The target is a bacterial protein containing a gamma-butyrobetaine hydroxylase-like N-terminal domain.

Target sequence: MASPIPVEINHRKEKGVVRVTWEDGHVGEYGCGYLRGYCPCALCQGHGAKIKFIEVPDAKLAEISAVGNYAIQFTWQDGHNTGIYTFDYLKSLCPCPECNRSKDR

The starting design is a 64-residue minibinder: LKVYFAFRDKNGNVMFFLIDDGRHFLVIGKKPFPISKKEYLRLYNSPYDDFVIFFSEKKFEKLI

Modelled complex:
């Protein structure tokens, strides 16, 4: 239906997580390693049609930037910053049990 | 495009910021004061507990 809209994104440095609060009140909490492993950029994913998890040990954020009003760019401490995570993509990655009950792929 | 955000440390001190077309501002008393990107990144990398981006100007204004 309508694209999900975040109202705030909180990088919890001590816990190593990014917490996204959506306009409908839903809250998703994403591990930094989880986000890094699902980086959607071509350097990470190559030519495949399916996004795959690619483990990167000890992933740590150096910066979070907004891209327009539709996406987030993460800059990692190793310098990787080519992934653009649209709000739709972030919501599709939400690890909470409610979001994972949907299997329509 | 305006992006509103805050840093909060473990002592509860909060600094409010705005990015407008790549220009960084510190917000004091609801007035923006320009700062460099270098200073912004220094603050991002300082010992704080939370970094929070706000996608609603109204929500941001309630906090400052």
């Amino acid at each position: 239906m309508a694209s999900p809209i975040p109202v705030e994104i909180n990088h919890r440095k001590e816990k190593g997580v990014v917490r996204v609060t959506w306009e409908d009140g839903h809250v998703g909490e994403y591990g930094c390693g989880y986000l890094r492993g699902y980086c959607p950029c071509a350097l990470c994913q190559g030519h495949g049609a399916k996004i795959k998890f690619i483990e990167v040990p000890d992933a740590k954020l150096a910066e979070i930037s907004a891209v327009g009003n539709y996406a987030i760019q993460f800059t990692w401490q190793d310098g990787h910053n080519t992934g653009i995570y649209t709000f739709d993509y972030l919501k599709s990655l939400c690890p909470c049990p409610e979001c994972n009950r949907s299997k329509d792929r | 495009l305006k992006v509103y955000f805050a840093f909060r440390d473990k002592n509860g001190n909060v600094m409010f910021f705005l990015i407008d077309d790549g220009r960084h501002f510190l917000v004091i008393g609801k007035k923006p004061f320009p700062i460099s990107k270098k200073e912004y990144l220094r603050l991002y990398n300082s010992p704080y507990d939370d970094f929070v981006i706000f996608f609603s100007e109204k929500k941001f204004e309630k906090l400052i």

The site lies mainly along two stretches of the target, Val7 to Glu14 and Leu61 to Ile72, which are largely strand and mix hydrophobic with polar and charged side chains. Nothing here is measured in a lab: structures and outcomes alike are computed predictions. Each variant is built on the best design so far, called the baseline, and compared with it.

## Variant 1: Y40F

Binder Tyr40 sits in the first helix and has no assignable contacts, since the starting design cannot be placed reliably on the target. Should Y40F be kept or cut?

Cut; predicted binding worsens. The replacement removes only a hydroxyl, and with the placement still uncertain, no contact explains the loss.

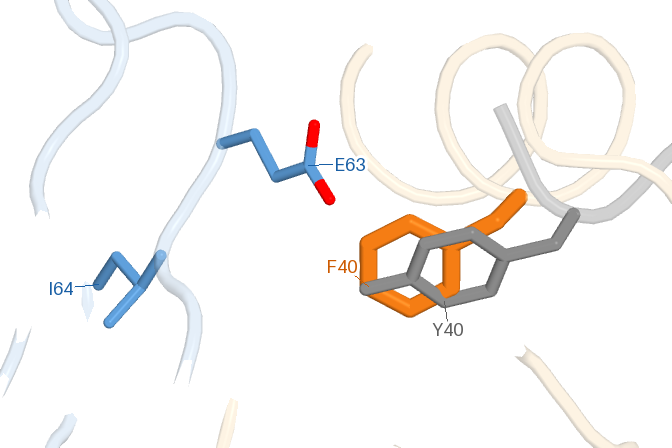
Y40F is shown with the old side chain in gray, the new one in orange, and target Glu63 and Ile64 in blue. Here and below, any dashes link polar atoms that lie close in one sampled model; some don't hold up in repeat predictions, and the text doesn't count them.

## Variant 2: Y48R and D50N

Binder Tyr48 lies in a loop and Asp50 in the fifth strand, neither with a known partner. Which binds more strongly, the baseline or the variant with Y48R and D50N?

The baseline does, by prediction. Both replacements make the binder more positive, but it finds no dependable position, and their effects cannot be separated.

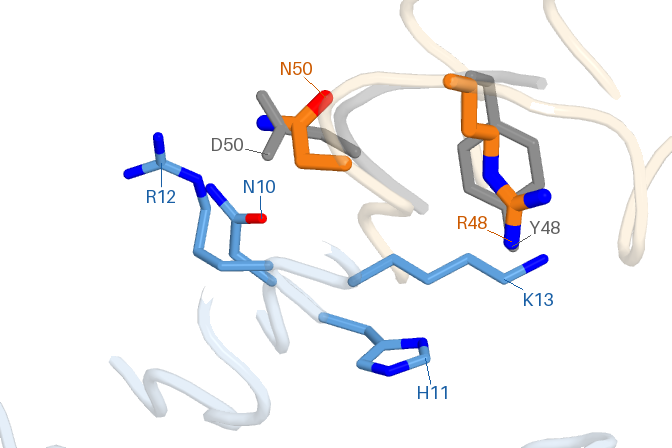
Y48R and D50N appear with target Asn10, His11, Arg12 and Lys13.

## Variant 3: D50G

D50G strips the side chain from binder Asp50, whose contacts remain unknown. Does this variant lose affinity?

Yes, predicted affinity is lost. Glycine's flexibility may unsettle the strand, though there is no trustworthy complex in which to check that.

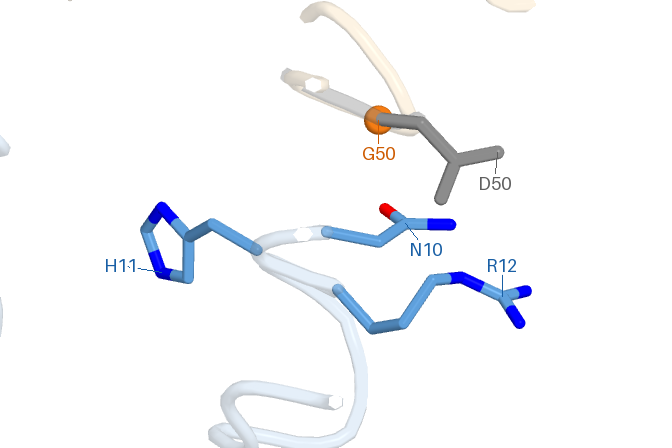
D50G is drawn with target Asn10, His11 and Arg12.

## Variant 4: D49F

Binder Asp49, also without defined contacts, is in the loop just before the fifth strand. Does the D49F variant bind more tightly than the baseline?

Yes, it is predicted to bind far more tightly, and it becomes the baseline. The binder now takes a definite position, with the backbone of Phe49 hydrogen bonding to target Lys13 and the fifth strand pairing with the target's backbone. The bond to Lys13 needs no aromatic ring, so the gain may come from a changed loop shape or from removing a negative charge near target Glu14.

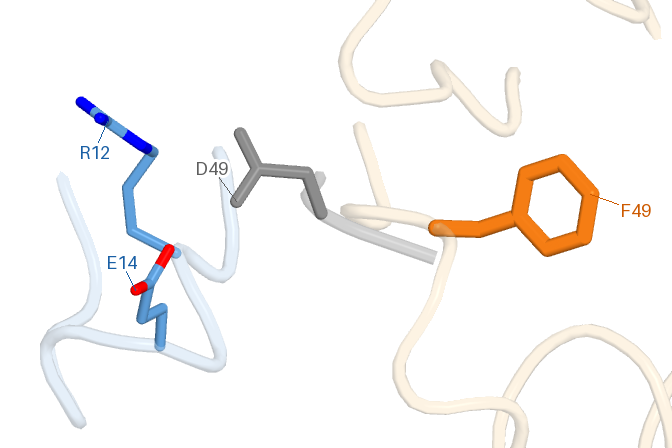
D49F is shown with target Arg12 and Glu14.

## Variant 5: F55R

In the fifth strand, binder Phe55 rests against target Pro6, Val7, Ile9, Ile72 and Phe87, and its backbone pairs with that of Val7. Does F55R help, hurt or do neither?

It hurts predicted binding and is dropped. Arg55 keeps the backbone bond and still meets Pro6, Val7 and Phe87, but loses Ile9 and Ile72. A charged side chain is probably a poor match for this hydrophobic patch.

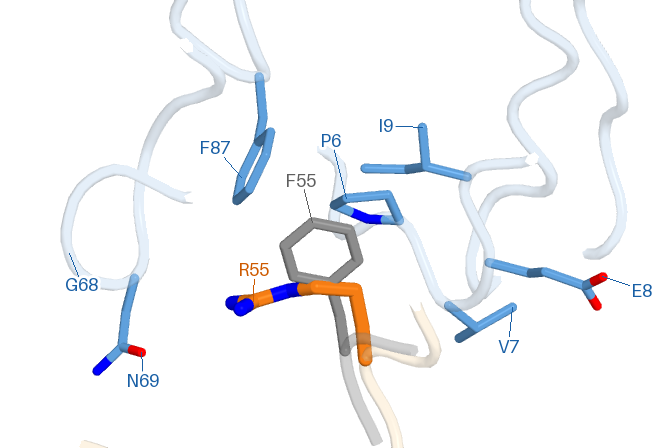
F55R appears with target residues including Pro6, Val7, Ile9 and Phe87.

## Variant 6: F49I and D50N

Binder Phe49 bonds to target Lys13 through its backbone. Binder Asp50 lies against target Arg12, forms a salt bridge with it and hydrogen bonds to the Lys13 backbone. Do F49I and D50N together tighten or loosen the modelled complex?

They loosen it, so the baseline stays. Both positions still bond to Lys13, but the salt bridge is gone. Backbone pairing with target His11 passes from binder Phe51 to Val52, which leaves target Glu8 and Asn10. The lost charge pair may outweigh new contacts such as binder Phe51 against Arg12, but neither replacement can be blamed alone.

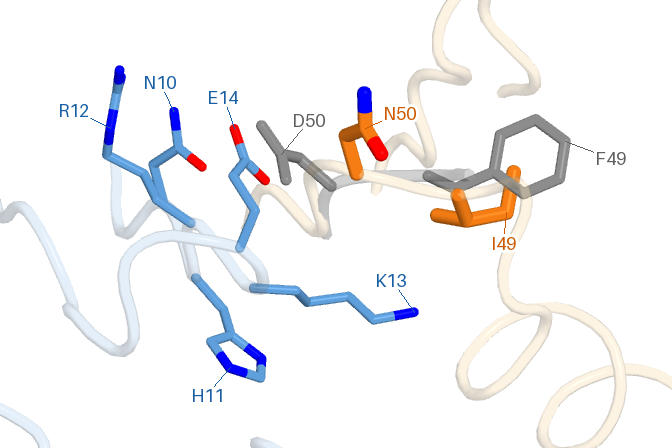
F49I and D50N are drawn with target Asn10 through Glu14.

## Variant 7: F51E and F54M

In the fifth strand, binder Phe51 pairs with the backbone of target His11 and touches Ile64, while binder Phe54 leans on target Glu8. Should F51E and F54M be kept or cut?

Keep them; predicted binding improves greatly, making this the baseline. Glu51 hydrogen bonds to target Asn10. Met54 pairs with the backbone of target Ile9 and settles among Ile9, Ile64, Ser65, Ala66 and Ile72. Binder Tyr44 and Asn45 gain bonds to the target backbone at Ile64 and Ala62, respectively, while binder Val52 leaves Glu8 and Asn10.

Side chains alternate faces along a strand, and these changes suggest a slip in register that offers position 51 a polar surface and position 54 a hydrophobic one. The credit belongs to the pair.

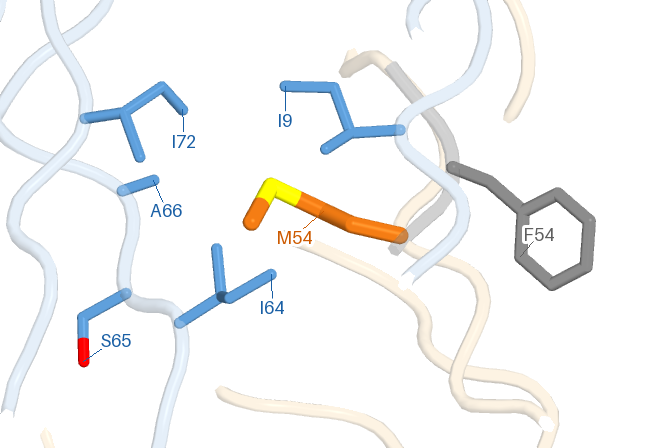
F54M is shown with target Ile9, Ile64, Ser65, Ala66 and Ile72, with the old binder laid onto the new pose.

## Variant 8: K59A

Binder Lys59, in the second helix, forms a salt bridge with target Glu8. Which binds more strongly, K59A or the baseline?

Neither; they look equivalent in the prediction, and Lys59 stays. Ala59 only grazes target Val7, and binder Met54 loses touch with target Ser65. The salt bridge seems to add little, perhaps because water competes for its charges.

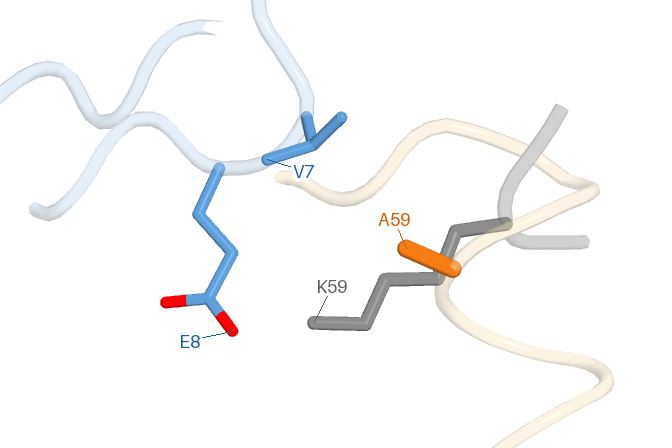
K59A appears with target Val7 and Glu8.

## Variant 9: R42K

Binder Arg42, in the first helix, makes no consistent contact with the target. Does R42K cost affinity?

No, predicted affinity is preserved, and the baseline stands. Lysine keeps the positive charge and likewise has no regular partner, which probably explains the tie.

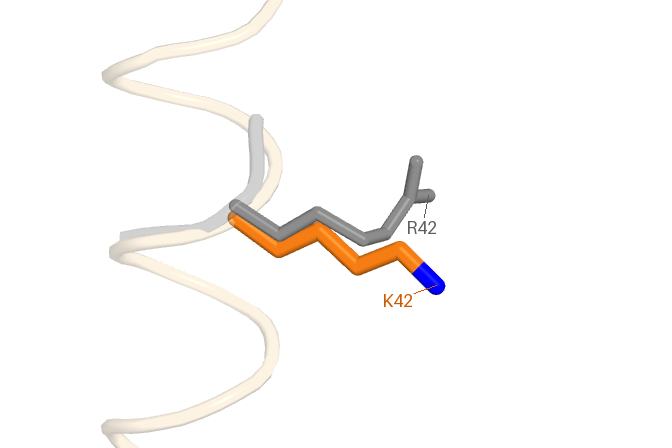
R42K is shown with no target residue close enough to draw.

## Variant 10: F5Y

Binder Phe5, in the first strand, just brushes target Ile64. Does the F5Y variant bind more tightly?

No, computed binding is essentially unchanged, so Phe5 remains. Tyr5 hydrogen bonds to the Ile64 backbone, and binder Glu51 comes against target Arg12. The new bond may only repay the cost of taking the hydroxyl out of water.

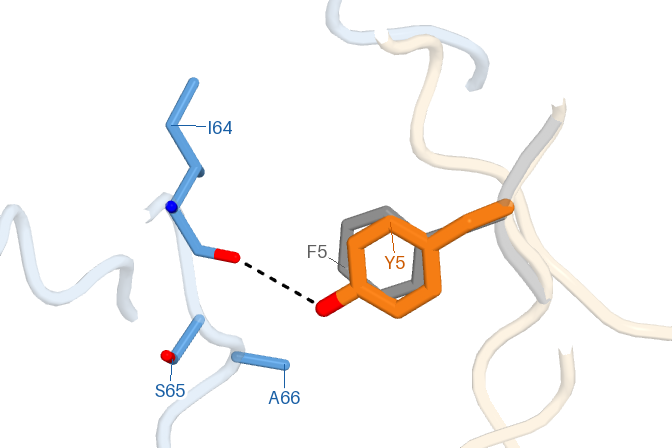
F5Y is drawn with target Ile64, Ser65 and Ala66.

## Variant 11: E51L

Binder Glu51 hydrogen bonds to target Asn10 from the fifth strand. Is E51L helpful, harmful or neutral?

It is very harmful to predicted binding and is dropped. Leu51 lies against target Asn10 and Arg12 without the hydrogen bond, and binder Met54 loses contact with target Ser65. The polar, positive surface around position 51 likely suits a carboxylate much better than a hydrocarbon.

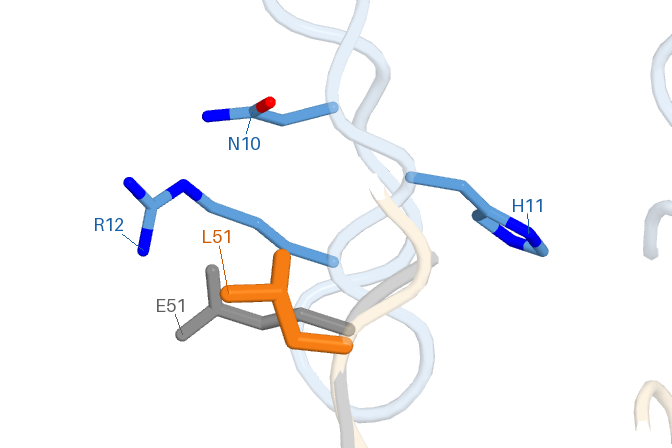
E51L appears with target Asn10, His11 and Arg12.

## Variant 12: M54L

Binder Met54 pairs with the target backbone at Ile9 and fits against the patch around Ile9, Ile64 and Ile72. Does M54L tighten or loosen the complex?

Neither; the modelled complex is about as tight, and Met54 stays. Leu54 keeps the backbone pairing but loses the side-chain packing, while binder Glu51 gains packing against target Asn10. Methionine's particular fit appears dispensable.

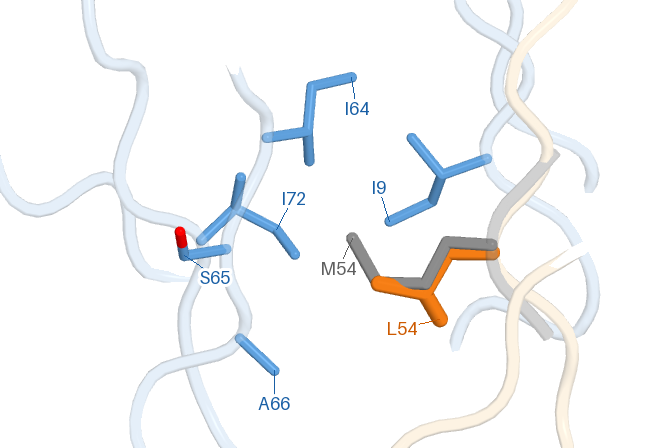
M54L is shown with target Ile9, Ile64, Ser65, Ala66 and Ile72.

## Variant 13: E51Y

E51Y puts an aromatic ring with a hydroxyl in place of binder Glu51, the hydrogen-bond partner of target Asn10. Keep or cut?

Cut; predicted binding worsens. Tyr51 rests on target Arg12 and makes no bond to Asn10. The loss is smaller than with leucine, possibly because tyrosine is more polar, but both results suggest that glutamate's charge or hydrogen bonding matters.

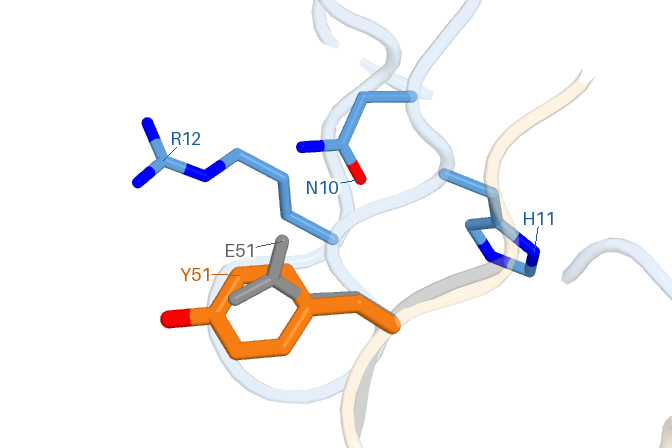
E51Y is drawn with target Asn10, His11 and Arg12.

## Variant 14: F55L

In the present baseline, binder Phe55 only skims target Val7 and Glu8. How does F55L rank against the baseline?

The variant is predicted to bind much more strongly and becomes the baseline. Leu55 packs against target Glu8, binder Glu51 against target Asn10, and binder Lys59 against target Val7. The smaller side chain may let the whole strand seat more closely, although these modest changes only partly explain so large a gain.

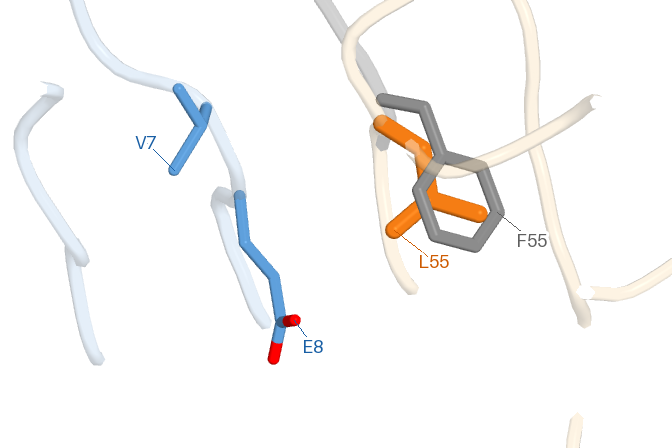
F55L appears with target Val7 and Glu8.

## Variant 15: D50P

Binder Asp50 now pairs with the backbone of target Lys13, with its negative charge near that of target Glu14. Does D50P lose affinity?

No, predicted affinity holds level, and Asp50 stays. Pro50 keeps the backbone bond and touches Glu14, while binder Glu51 loses its packing on target Asn10. Either the charge repulsion is mild or relieving it is offset by that loss.

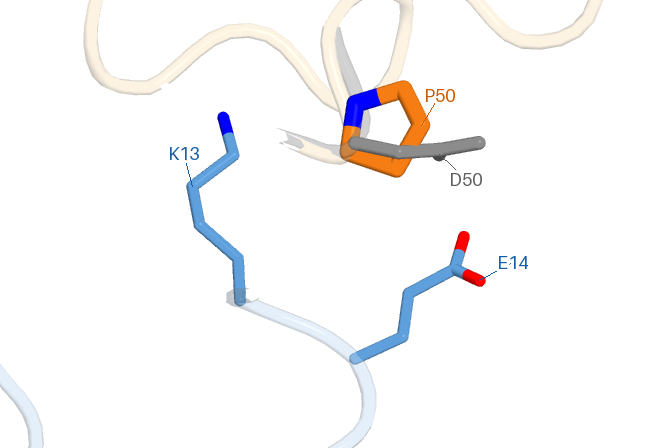
D50P is shown with target Lys13 and Glu14.

## Variant 16: M54L beside Leu55

With Leu55 next door, binder Met54 still pairs with target Ile9 and covers the same hydrophobic patch. Does M54L bind more tightly in this setting?

No, predicted binding is essentially unchanged, and the baseline is retained. Leucine again gives up the packing and preserves the backbone bond, which suggests that strand pairing is the more important role here.

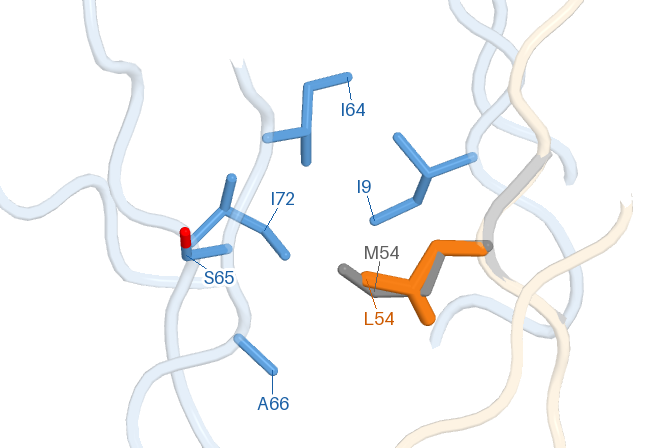
M54L is drawn with target Ile9, Ile64, Ser65, Ala66 and Ile72.

## Variant 17: V3Y

Binder Val3, in the first strand, touches target Ala66. Does V3Y help, hurt or make no difference?

It is neutral in the prediction and is not carried forward. Tyr3 keeps Ala66, reaches target Gly68 and hydrogen bonds to its backbone. Binder Met54 meanwhile loses target Ile64 and Ser65, so gains and losses may cancel.

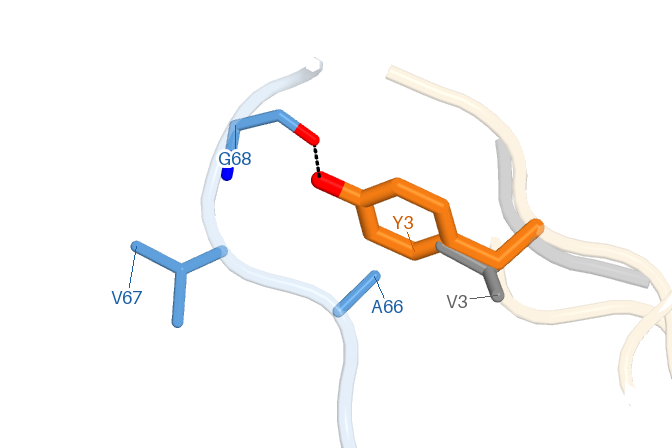
V3Y appears with target Ala66, Val67 and Gly68.

## Variant 18: D50E

Binder Asp50 sits near target Glu14 while pairing with the Lys13 backbone. Does lengthening it with D50E tighten or loosen the complex?

Neither; modelled binding is about the same, and Asp50 remains. Glu50 retains both the backbone bond and the nearby like charge, so the extra length seems to matter little.

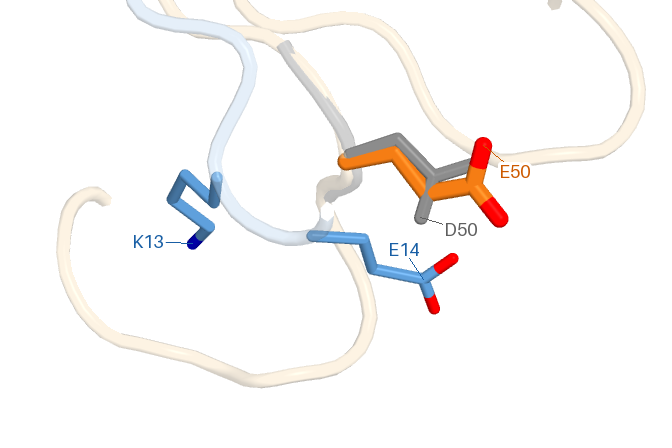
D50E is shown with target Lys13 and Glu14.

## Variant 19: S46Q

Binder Ser46, in the loop after the first helix, hydrogen bonds to target Lys13 through its backbone. Is S46Q one to keep, one to cut, or indifferent?

Indifferent; predicted binding is flat, and Ser46 stays. Gln46 makes the same bond, though binder Asn45 loses its packing against target Ala62. The position is probably tolerant because its contact uses the backbone.

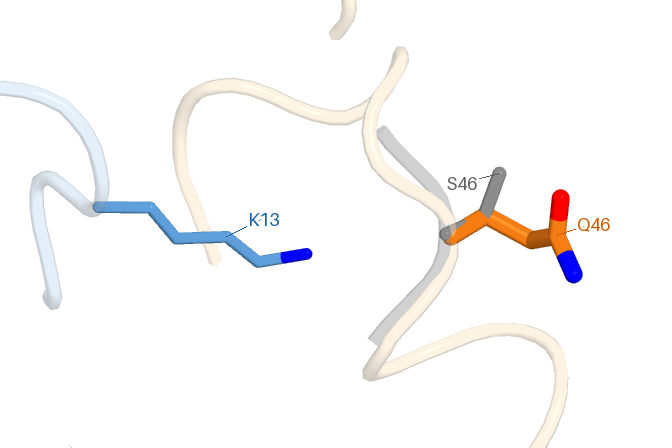
S46Q is drawn with target Lys13.

## The best design and what the target favors

The best design by prediction is variant 14, which carries D49F, F51E, F54M and F55L. It ranks far above the start, and its interface is modelled with confidence.

Final sequence: LKVYFAFRDKNGNVMFFLIDDGRHFLVIGKKPFPISKKEYLRLYNSPYFDEVIMLSEKKFEKLI

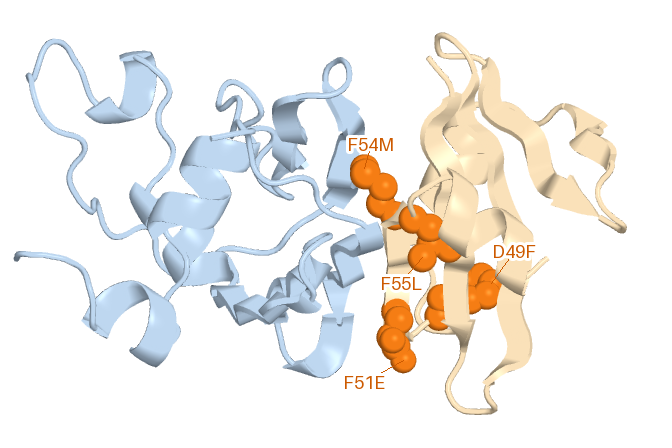
The whole final complex shows the target in pale blue and the binder in pale orange, with side chains that differ from the start as orange spheres.

The predictions favor a binder that lays a strand along the target's backbone, pairing binder Asp50 with target Lys13, Val52 with His11, Met54 with Ile9 and the adjoining Ser56 with Val7. Binder Tyr44 supports this by bonding to target His11 and Ile64, and binder Asn45 by bonding to target Ala62. The binder's loop backbone holds target Lys13.

Among the binder side chains tried, the predictions favor phenylalanine over aspartate at 49, glutamate at 51 to hydrogen bond with target Asn10 and form a salt bridge with Arg12, and leucine over phenylalanine at 55. Either hydrophobic option, methionine or leucine, serves at 54. In the final arrangement, position 50 accepts aspartate, glutamate or proline, and the replacements tried at 3, 5, 42, 46 and 59 make little difference, even when they add a hydrogen bond.

The predictions chiefly disfavor giving up Glu51 for leucine or tyrosine. In the earlier baselines they also count against phenylalanine at 40, glycine at 50, both combinations containing asparagine at 50, and arginine at 55 where that position faces a hydrophobic patch.